# Side-chain edits to a minibinder against a winged helix-turn-helix protein

A tyrosine on one of the target's helices lies where two helices of the binder meet it, with a second tyrosine, a hydrophobic patch and several acidic side chains nearby. The target is a winged helix-turn-helix domain-containing protein from Mycobacteriales, and the binder is an 87-residue minibinder. Every structure described here, and every gain, loss or lack of change, is computed rather than measured.

Target sequence: MTTVESRTAQHRLQQAAARRRIDTLELNREIYRASRNRHLTHRQISAVVADMSTTTIQRILSRFAADPTLLEVTPAEVIDKRAAGLIDDAAMMDTLLAWNYEFGAVEYVDGVATDAYTSRDWDDIEQAYYCDRLSDDEFARLVERHRSDLEKAAGA

Starting binder sequence: NEKEIILEMLEILLEELEELKDADDDDDENIENLIKKVKKWIKKLSDDDDDDDDSDIFVYIALIFFIAIAIRNIRRKINKKKKKKKN

Folding the sequences together gives this model.
Amino acid sequence: MTTVESRTAQHRLQQAAARRRIDTLELNREIYRASRNRHLTHRQISAVVADMSTTTIQRILSRFAADPTLLEVTPAEVIDKRAAGLIDDAAMMDTLLAWNYEFGAVEYVDGVATDAYTSRDWDDIEQAYYCDRLSDDEFARLVERHRSDLEKAAGA
Amino acid sequence: NEKEIILEMLEILLEELEELKDADDDDDENIENLIKKVKKWIKKLSDDDDDDDDSDIFVYIALIFFIAIAIRNIRRKINKKKKKKKN
Repeated sequence: MTTVESRTAQHRLQQAAARRRIDTLELNREIYRASRNRHLTHRQISAVVADMSTTTIQRILSRFAADPTLLEVTPAEVIDKRAAGLIDDAAMMDTLLAWNYEFGAVEYVDGVATDAYTSRDWDDIEQAYYCDRLSDDEFARLVERHRSDLEKAAGA
Repeated sequence: NEKEIILEMLEILLEELEELKDADDDDDENIENLIKKVKKWIKKLSDDDDDDDDSDIFVYIALIFFIAIAIRNIRRKINKKKKKKKN
């Protein structure tokens, strides 16, 4: 197998894996909505999904009840949709450039940094760049779009 | 020229990243990723006499800014650990 053929196979595998992650997430969201909003029982949901036990469904429902933010789209999910071929490069970048990120922040008291820190969805962008899921140009555009916010988070 | 200035800044950032890698085991993977990116850009700028257009300069400036911010955040984290040990 040539180097080009190996890269092509890796791209196809990446695409299939991204599609599976998205399909699993969307199914789990529908299971939660069926239980919460449509009042289907675990048994009814298991019968419809066919290859999930009531135990698996209970685990999914417990996880979403503990963390309802799993219903919300994330930047990592948008990047996965591009990788899966569900959206194109332009659609992904339009969404990411317009996103209102919660940046991690170091809290200061009397000019001294504290260990108070909040989680941030900008981390999805950084990790995607480190894993080569965003190009240098794509990442640079996102950094420049959010320069003032990044400066504020760093304690400017 | 702009290429020489960018190379000098990248080399300074690389030296700082290598120092931080030795000082902080907790962030090693993120620091190593940054080092790999900086080394790639230094090699690209050093090897080629062909100028790309102004979009390449924009990319380097944005990356330098981001890496400088990342270094600042990592240094803060290290200083916080030292303060906890002293107390």

The tyrosine is target Tyr129, against which the binder sets Lys37 from helix 2 and Leu63 from helix 3. Binder helix 2 also meets target Tyr130, Asp132 and Asp136. Helix 3 lays mostly hydrophobic side chains across target Phe139, Ala140 and Val143, and reaches as far as target Ala154. Each trial edits the working design, meaning the best design so far, and is compared with it.

## 1. Asn30Tyr, Phe66Tyr and Lys84Arg

The expectation is that Asn30Tyr, Phe66Tyr and Lys84Arg together leave binding about unchanged. Binder Tyr66 keeps the phenylalanine's contacts with target Glu126, Phe139 and Val143, and its hydroxyl adds hydrogen bonds to target Glu126 and Tyr130. Binder Tyr30 rests on target Tyr130, which the asparagine only grazed, while position 84 stays clear of the interface. The added contacts bring no evident advantage, and the edits are dropped.

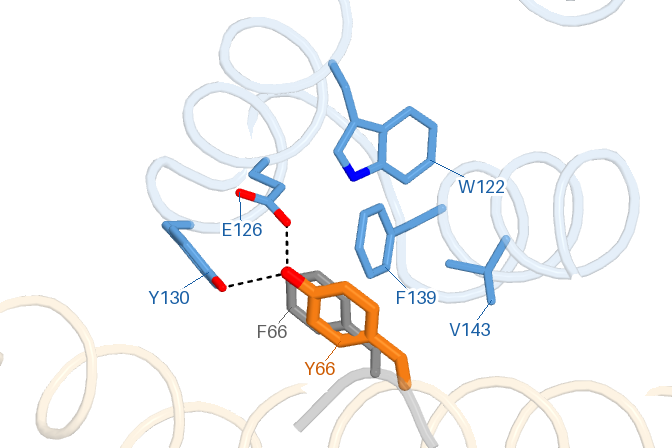
Phe66Tyr beside target Glu126, Tyr130, Phe139 and Val143, with the old side chain gray, the new one orange and target residues blue. The close-ups each come from a single predicted structure, whose polar contacts are dashed; some don't hold up in repeat predictions, and the text doesn't count them.

## 2. Asn33Thr, Ala62Pro and Leu63Glu

Modelled against the target, the Asn33Thr, Ala62Pro and Leu63Glu variant shows little change in affinity. Binder Glu63 loses the leucine's contact with target Phe139 and hydrogen-bonds to target Tyr129, but sits near the like charge of target Asp136, so gains and costs may cancel. Binder Pro62 adds contact with target Val143, although proline usually strains a helix, and binder Thr33 still touches target Tyr130. The working design stands.

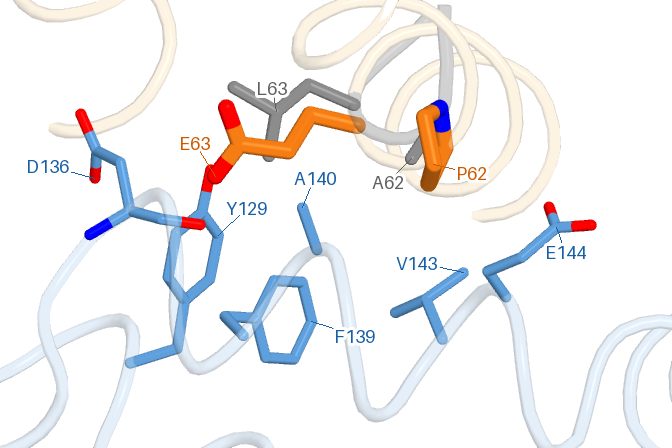
Leu63Glu and Ala62Pro with target Tyr129, Asp136, Phe139, Ala140, Val143 and Glu144.

## 3. Arg76Glu

With Arg76Glu, the binder is predicted to bind far less strongly. Arg76, late in binder helix 3, hydrogen-bonds to the backbone of target Ala154. The glutamate finds no lasting partner, and the binder shifts, pulling its Ala62 off target Ala140 and Glu144. Since a carboxylate cannot donate that bond and the site is already acidic, the charge reversal is a plausible cause. The edit is discarded.

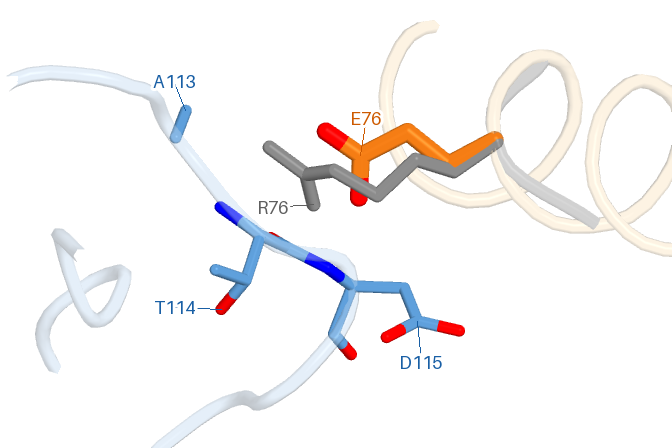
Arg76Glu near target Ala113, Thr114 and Asp115, with the old binder laid onto the new pose.

## 4. Trp41Ser

The predicted interaction of the Trp41Ser variant is far weaker than that of the working design. Trp41, in binder helix 2, lies against target Asp136, and with serine there the binder cannot be placed reliably. A small polar side chain may leave too little bulk at this edge or support the helix poorly. Tryptophan stays in the working design.

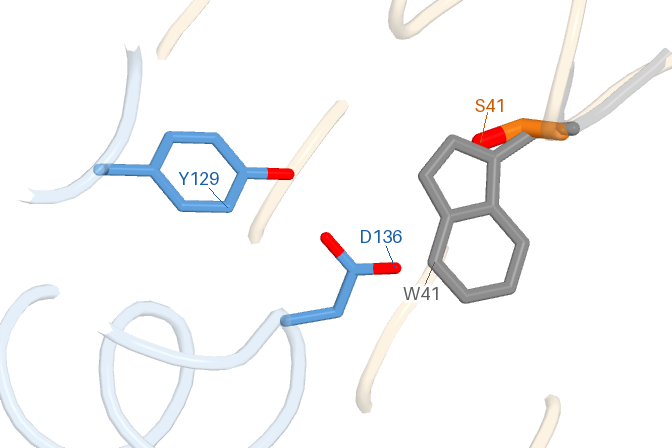
Trp41Ser with target Tyr129 and Asp136, the variant laid onto the earlier design's pose.

## 5. Lys37Asp, Phe58Lys and Asn73Trp

Swapped into the working design, Lys37Asp, Phe58Lys and Asn73Trp severely impair predicted binding. No dependable complex emerges, so only the old contacts offer clues. Binder Lys37 forms a salt bridge with target Asp132, which an aspartate would probably repel. Binder Phe58 covers target Ala140 and Glu144, and binder Asn73 just reaches target Ala154, where tryptophan might be crowded. The three effects cannot be separated, and none of the edits is kept.

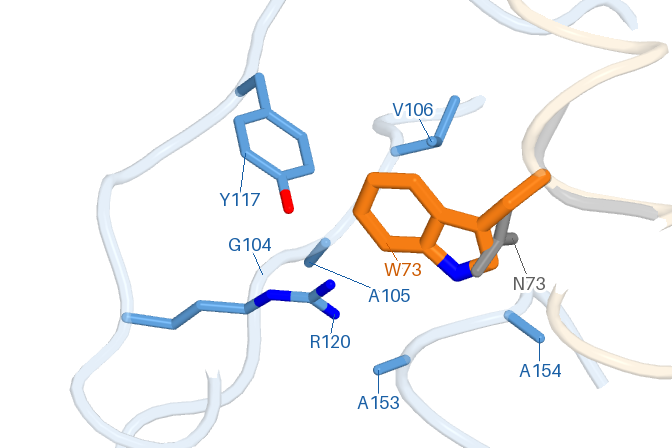
Asn73Trp laid onto the earlier design's pose, near target Val106, Tyr117, Arg120 and Ala154.

## 6. Leu34Ala, Arg76Tyr and Lys84Leu

The prediction is that Leu34Ala, Arg76Tyr and Lys84Leu leave binding much as it is. Binder Ala34 still touches target Tyr130, and binder Leu84 has no regular partner. At position 76, tyrosine trades the backbone bond to target Ala154 for packing against target Ala116. That bond is therefore dispensable in this combination, which suggests that the loss in trial 3 owes something to the negative charge. These edits are set aside.

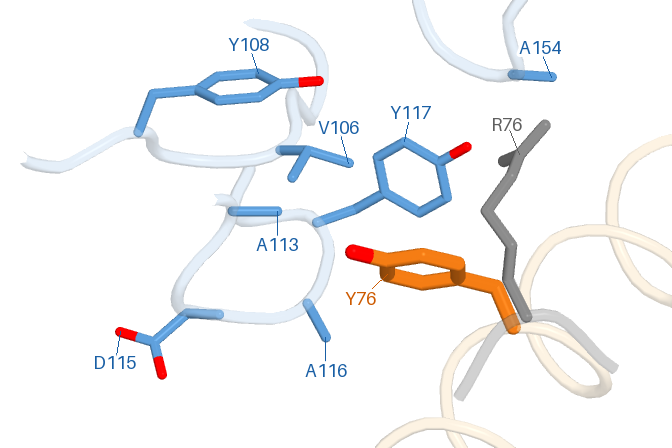
Arg76Tyr among target Val106, Tyr108, Asp115, Ala116 and Ala154.

## 7. Lys37Phe, Val59Gln and Phe66Asn

Assessed against the target, the Lys37Phe, Val59Gln and Phe66Asn variant shows a large computed loss in affinity. It has no trustworthy bound arrangement. The edits remove the charge that pairs with target Asp132, put a longer polar group by target Asp136 and Ala140, and take the ring away from target Phe139 and Val143. Lost hydrophobic packing is a reasonable explanation, although no edit is isolated. The working design is unchanged.

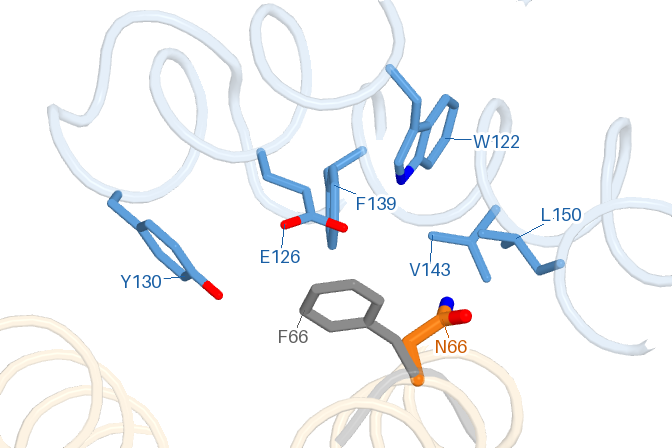
Phe66Asn laid onto the earlier design's pose, with target Glu126, Tyr130, Phe139 and Val143.

## 8. Asn30Thr, Phe65Asp and Phe66Trp

If the binder takes Asn30Thr, Phe65Asp and Phe66Trp, it is expected to bind about as strongly. Binder Trp66 keeps the old ring's contacts, extends to target Tyr129 and Tyr130, and hydrogen-bonds to target Glu126. Binder Asp65 forms a salt bridge with target Arg147, but gives up target Val143, Leu150 and Glu151 and approaches the negative target Glu144. Binder Thr30 remains peripheral. A gain at position 66 could be masking a loss at 65, but the variant is not carried forward.

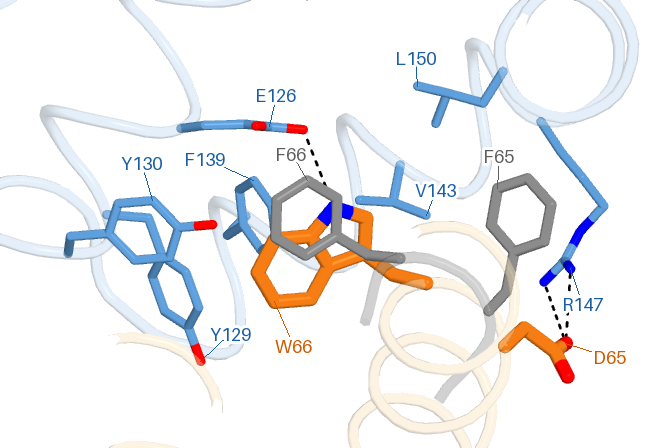
Phe66Trp and Phe65Asp with target Glu126, Tyr129, Tyr130, Phe139, Val143, Arg147 and Leu150.

## 9. Lys37Leu, Phe58Lys and Lys84Arg

The modelled interaction of the Lys37Leu, Phe58Lys and Lys84Arg variant roughly keeps the strength of the working design. Binder Leu37 loses the salt bridge to target Asp132 but lies against target Tyr129 and Tyr130, while binder Lys44 picks up target Asp136, perhaps in compensation. Binder Lys58 and Arg84 make no persistent contact. Tolerance of Phe58Lys here points toward the other edits in trial 5. Nothing is adopted.

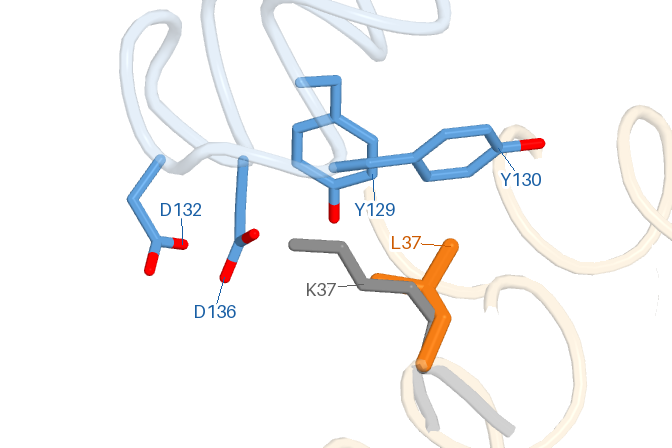
Lys37Leu with target Tyr129, Tyr130, Asp132 and Asp136.

## 10. Arg72Val

Introduced into the working design, Arg72Val boosts predicted binding. Arg72, in binder helix 3, only brushes target Ala154, Gly155 and Ala156, and valine makes similarly faint contact with Ala154 alone. Farther away, binder Trp41 gains packing against target Tyr129. The local contacts do not explain the improvement, but it belongs to this single edit, which enters the working design.

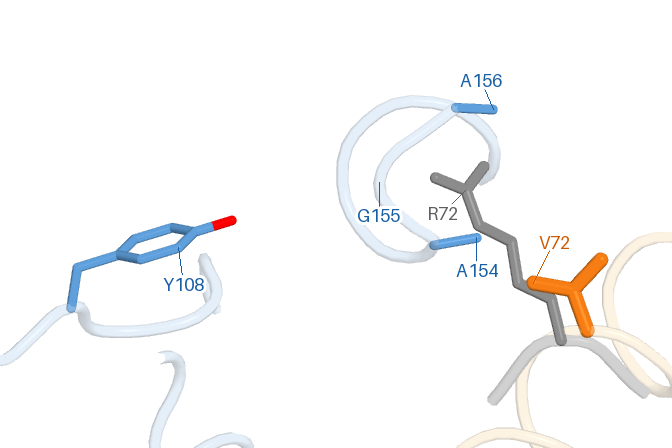
Arg72Val near target Tyr108, Ala154, Gly155 and Ala156.

## 11. Val59Thr, Tyr60Ile and Lys80Ala

Val59Thr, Tyr60Ile and Lys80Ala are expected to leave binding essentially unchanged. Binder Thr59, similar in shape to valine, stays against target Asp136 and Ala140 and adds a hydrogen bond to target Asp137. Binder Ala80 touches target Thr114 and Asp115 but loses the lysine's salt bridge to the latter, and position 60 remains out of contact. One polar interaction may offset the other. The edits are not retained.

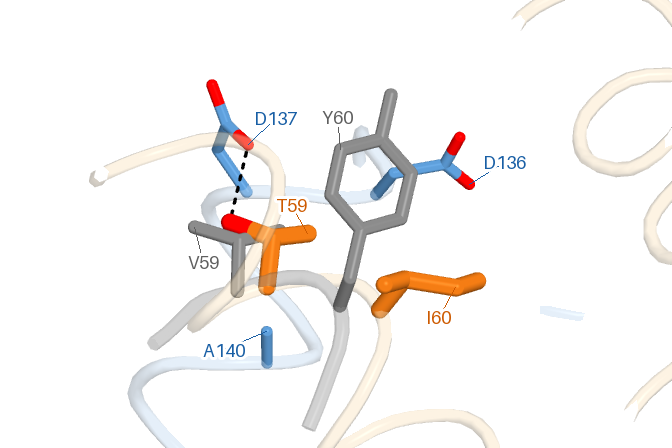
Val59Thr and Tyr60Ile with target Asp136, Asp137 and Ala140.

## 12. Lys81Arg

The Lys81Arg variant, modelled against the target, shows no appreciable change in affinity. Neither side chain engages the target steadily from this position late in binder helix 3, and the charge is conserved. The working design keeps its lysine.

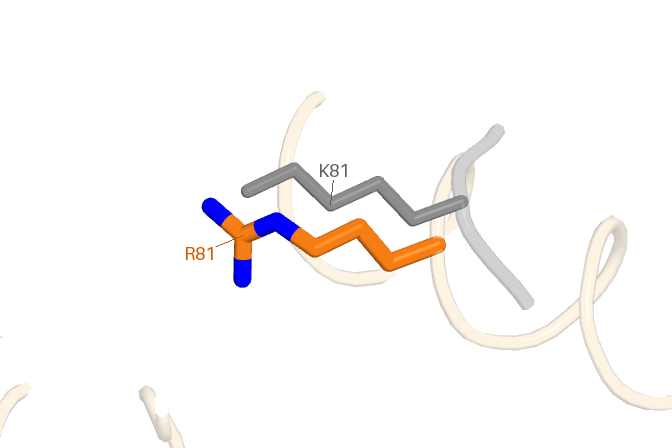
Lys81Arg, with no target residue close enough to be drawn.

## 13. Trp41Leu, Val59Thr and Phe66Trp

Given Trp41Leu, Val59Thr and Phe66Trp, the binder is predicted to bind more strongly. The larger ring of binder Trp66 again reaches target Tyr129 and Tyr130 while covering target Phe139 and Val143, and its indole can donate the new hydrogen bond to target Glu126. Binder Thr59 hydrogen-bonds to target Asp137. Binder Leu41 loses the tryptophan's hydrogen bond and close packing with target Tyr129, while binder Lys40 and Lys44 gain salt bridges to target Asp132 and Asp136, respectively.

Phe66Trp and Val59Thr each appear in an earlier neutral variant, so the gain may depend on this combination or on the absence of their former companions. All three edits join the working design.

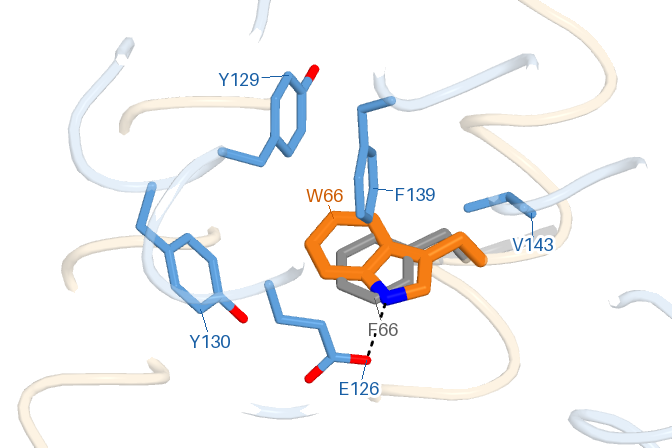
Phe66Trp with target Glu126, Tyr129, Tyr130, Phe139 and Val143.

## 14. Asn33Leu, Lys40Gln and Arg76Lys

The computed interaction of the Asn33Leu, Lys40Gln and Arg76Lys variant loses a great deal of strength against the working design. Its placement on the target is uncertain. Glutamine cannot reproduce the salt bridge from binder Lys40 to target Asp132, lysine may reach the backbone of target Ala154 less well than arginine, and leucine alters the surface facing target Tyr130. Any of these could contribute, and all are discarded.

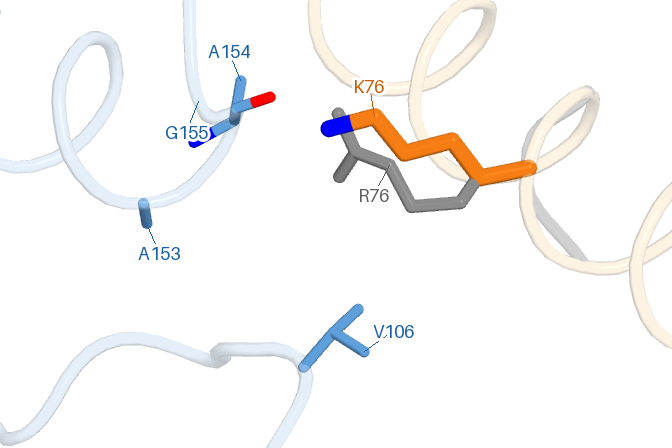
Arg76Lys laid onto the earlier design's pose, near target Val106, Ala153, Ala154 and Gly155.

## 15. Lys44Val

Swapped into the working design, Lys44Val greatly impairs predicted binding. Lys44, in binder helix 2, pairs with target Asp136, and the valine variant yields no reliable complex. Loss of this charge pair is a likely cause, though a β-branched residue may also weaken the helix. Lysine is retained.

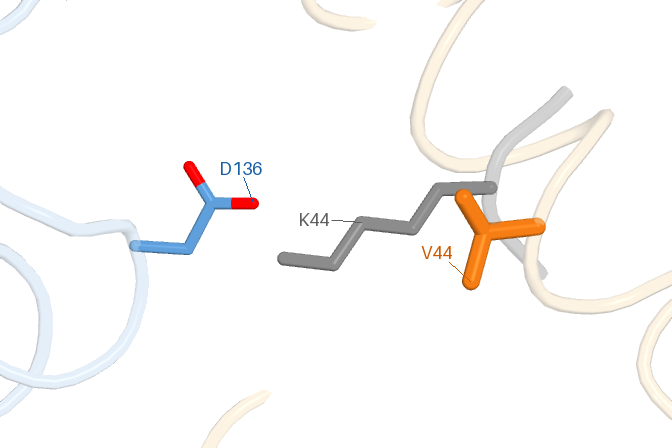
Lys44Val beside target Asp136, the variant laid onto the earlier design's pose.

## 16. Ile71Val, Lys81Arg and Lys85Ala

The prediction is that Ile71Val, Lys81Arg and Lys85Ala leave binding about the same. None of these positions in binder helix 3 holds a contact with the target before or after editing, which fits the neutral result. The edits are left out.

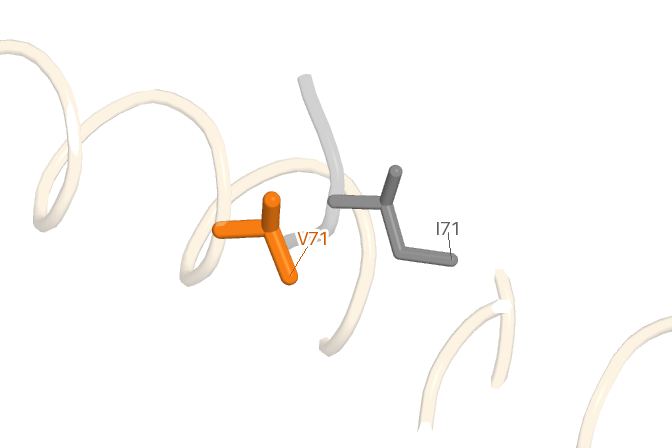
Ile71Val, with no target residue near enough to be drawn.

## What the target wants from a binder

The best design overall comes from trial 13. It carries Trp41Leu, Val59Thr, Phe66Trp and Arg72Val, and is predicted to bind better than the starting design, with a confidently modelled interface.

Final binder sequence: NEKEIILEMLEILLEELEELKDADDDDDENIENLIKKVKKLIKKLSDDDDDDDDSDIFTYIALIFWIAIAIVNIRRKINKKKKKKKN

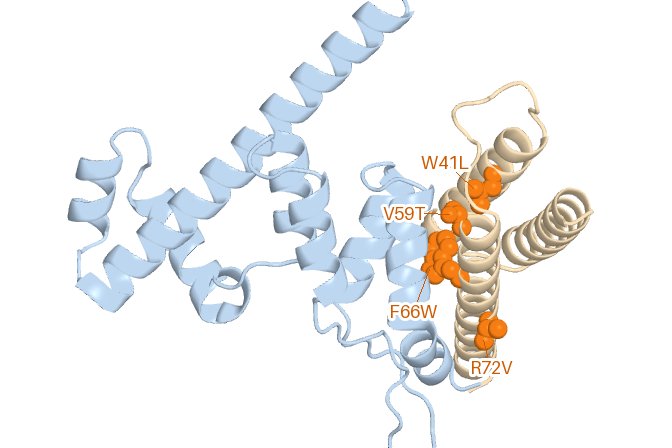
The whole final complex, with the target pale blue, the binder pale orange and side chains that differ from the start as orange spheres.

The predictions favor an aromatic residue at binder position 66, over target Phe139 and Val143. Phenylalanine and tyrosine are accommodated, and the best combination uses tryptophan, which also engages target Glu126, Tyr129 and Tyr130. Binder Ala62, Leu63, Phe65 and Ile69 extend this hydrophobic face, although positions 62, 63 and 65 accept quite different residues in combined edits. Binder Asn33 and Leu34 rest against target Tyr130.

Around this core, the favored design meets the target's acids with positive charges and hydroxyls. Binder Lys37 and Lys40 pair with target Asp132, binder Lys44 pairs with target Asp136, and binder Ser55 and Thr59 hydrogen-bond to target Asp137. Of these, only Lys44 is tested alone. Farther along, binder Arg76 and Lys80 bond to the target backbone at Ala154 and Thr114, and valine is favored over arginine at position 72 for reasons that remain unclear.

The predictions argue most directly against glutamate at binder position 76, valine in place of Lys44, and serine at position 41, where the bulkier tryptophan or leucine serves. With less certainty, because other edits accompany them, they also disfavor aspartate at 37, glutamine at 40 and asparagine at 66.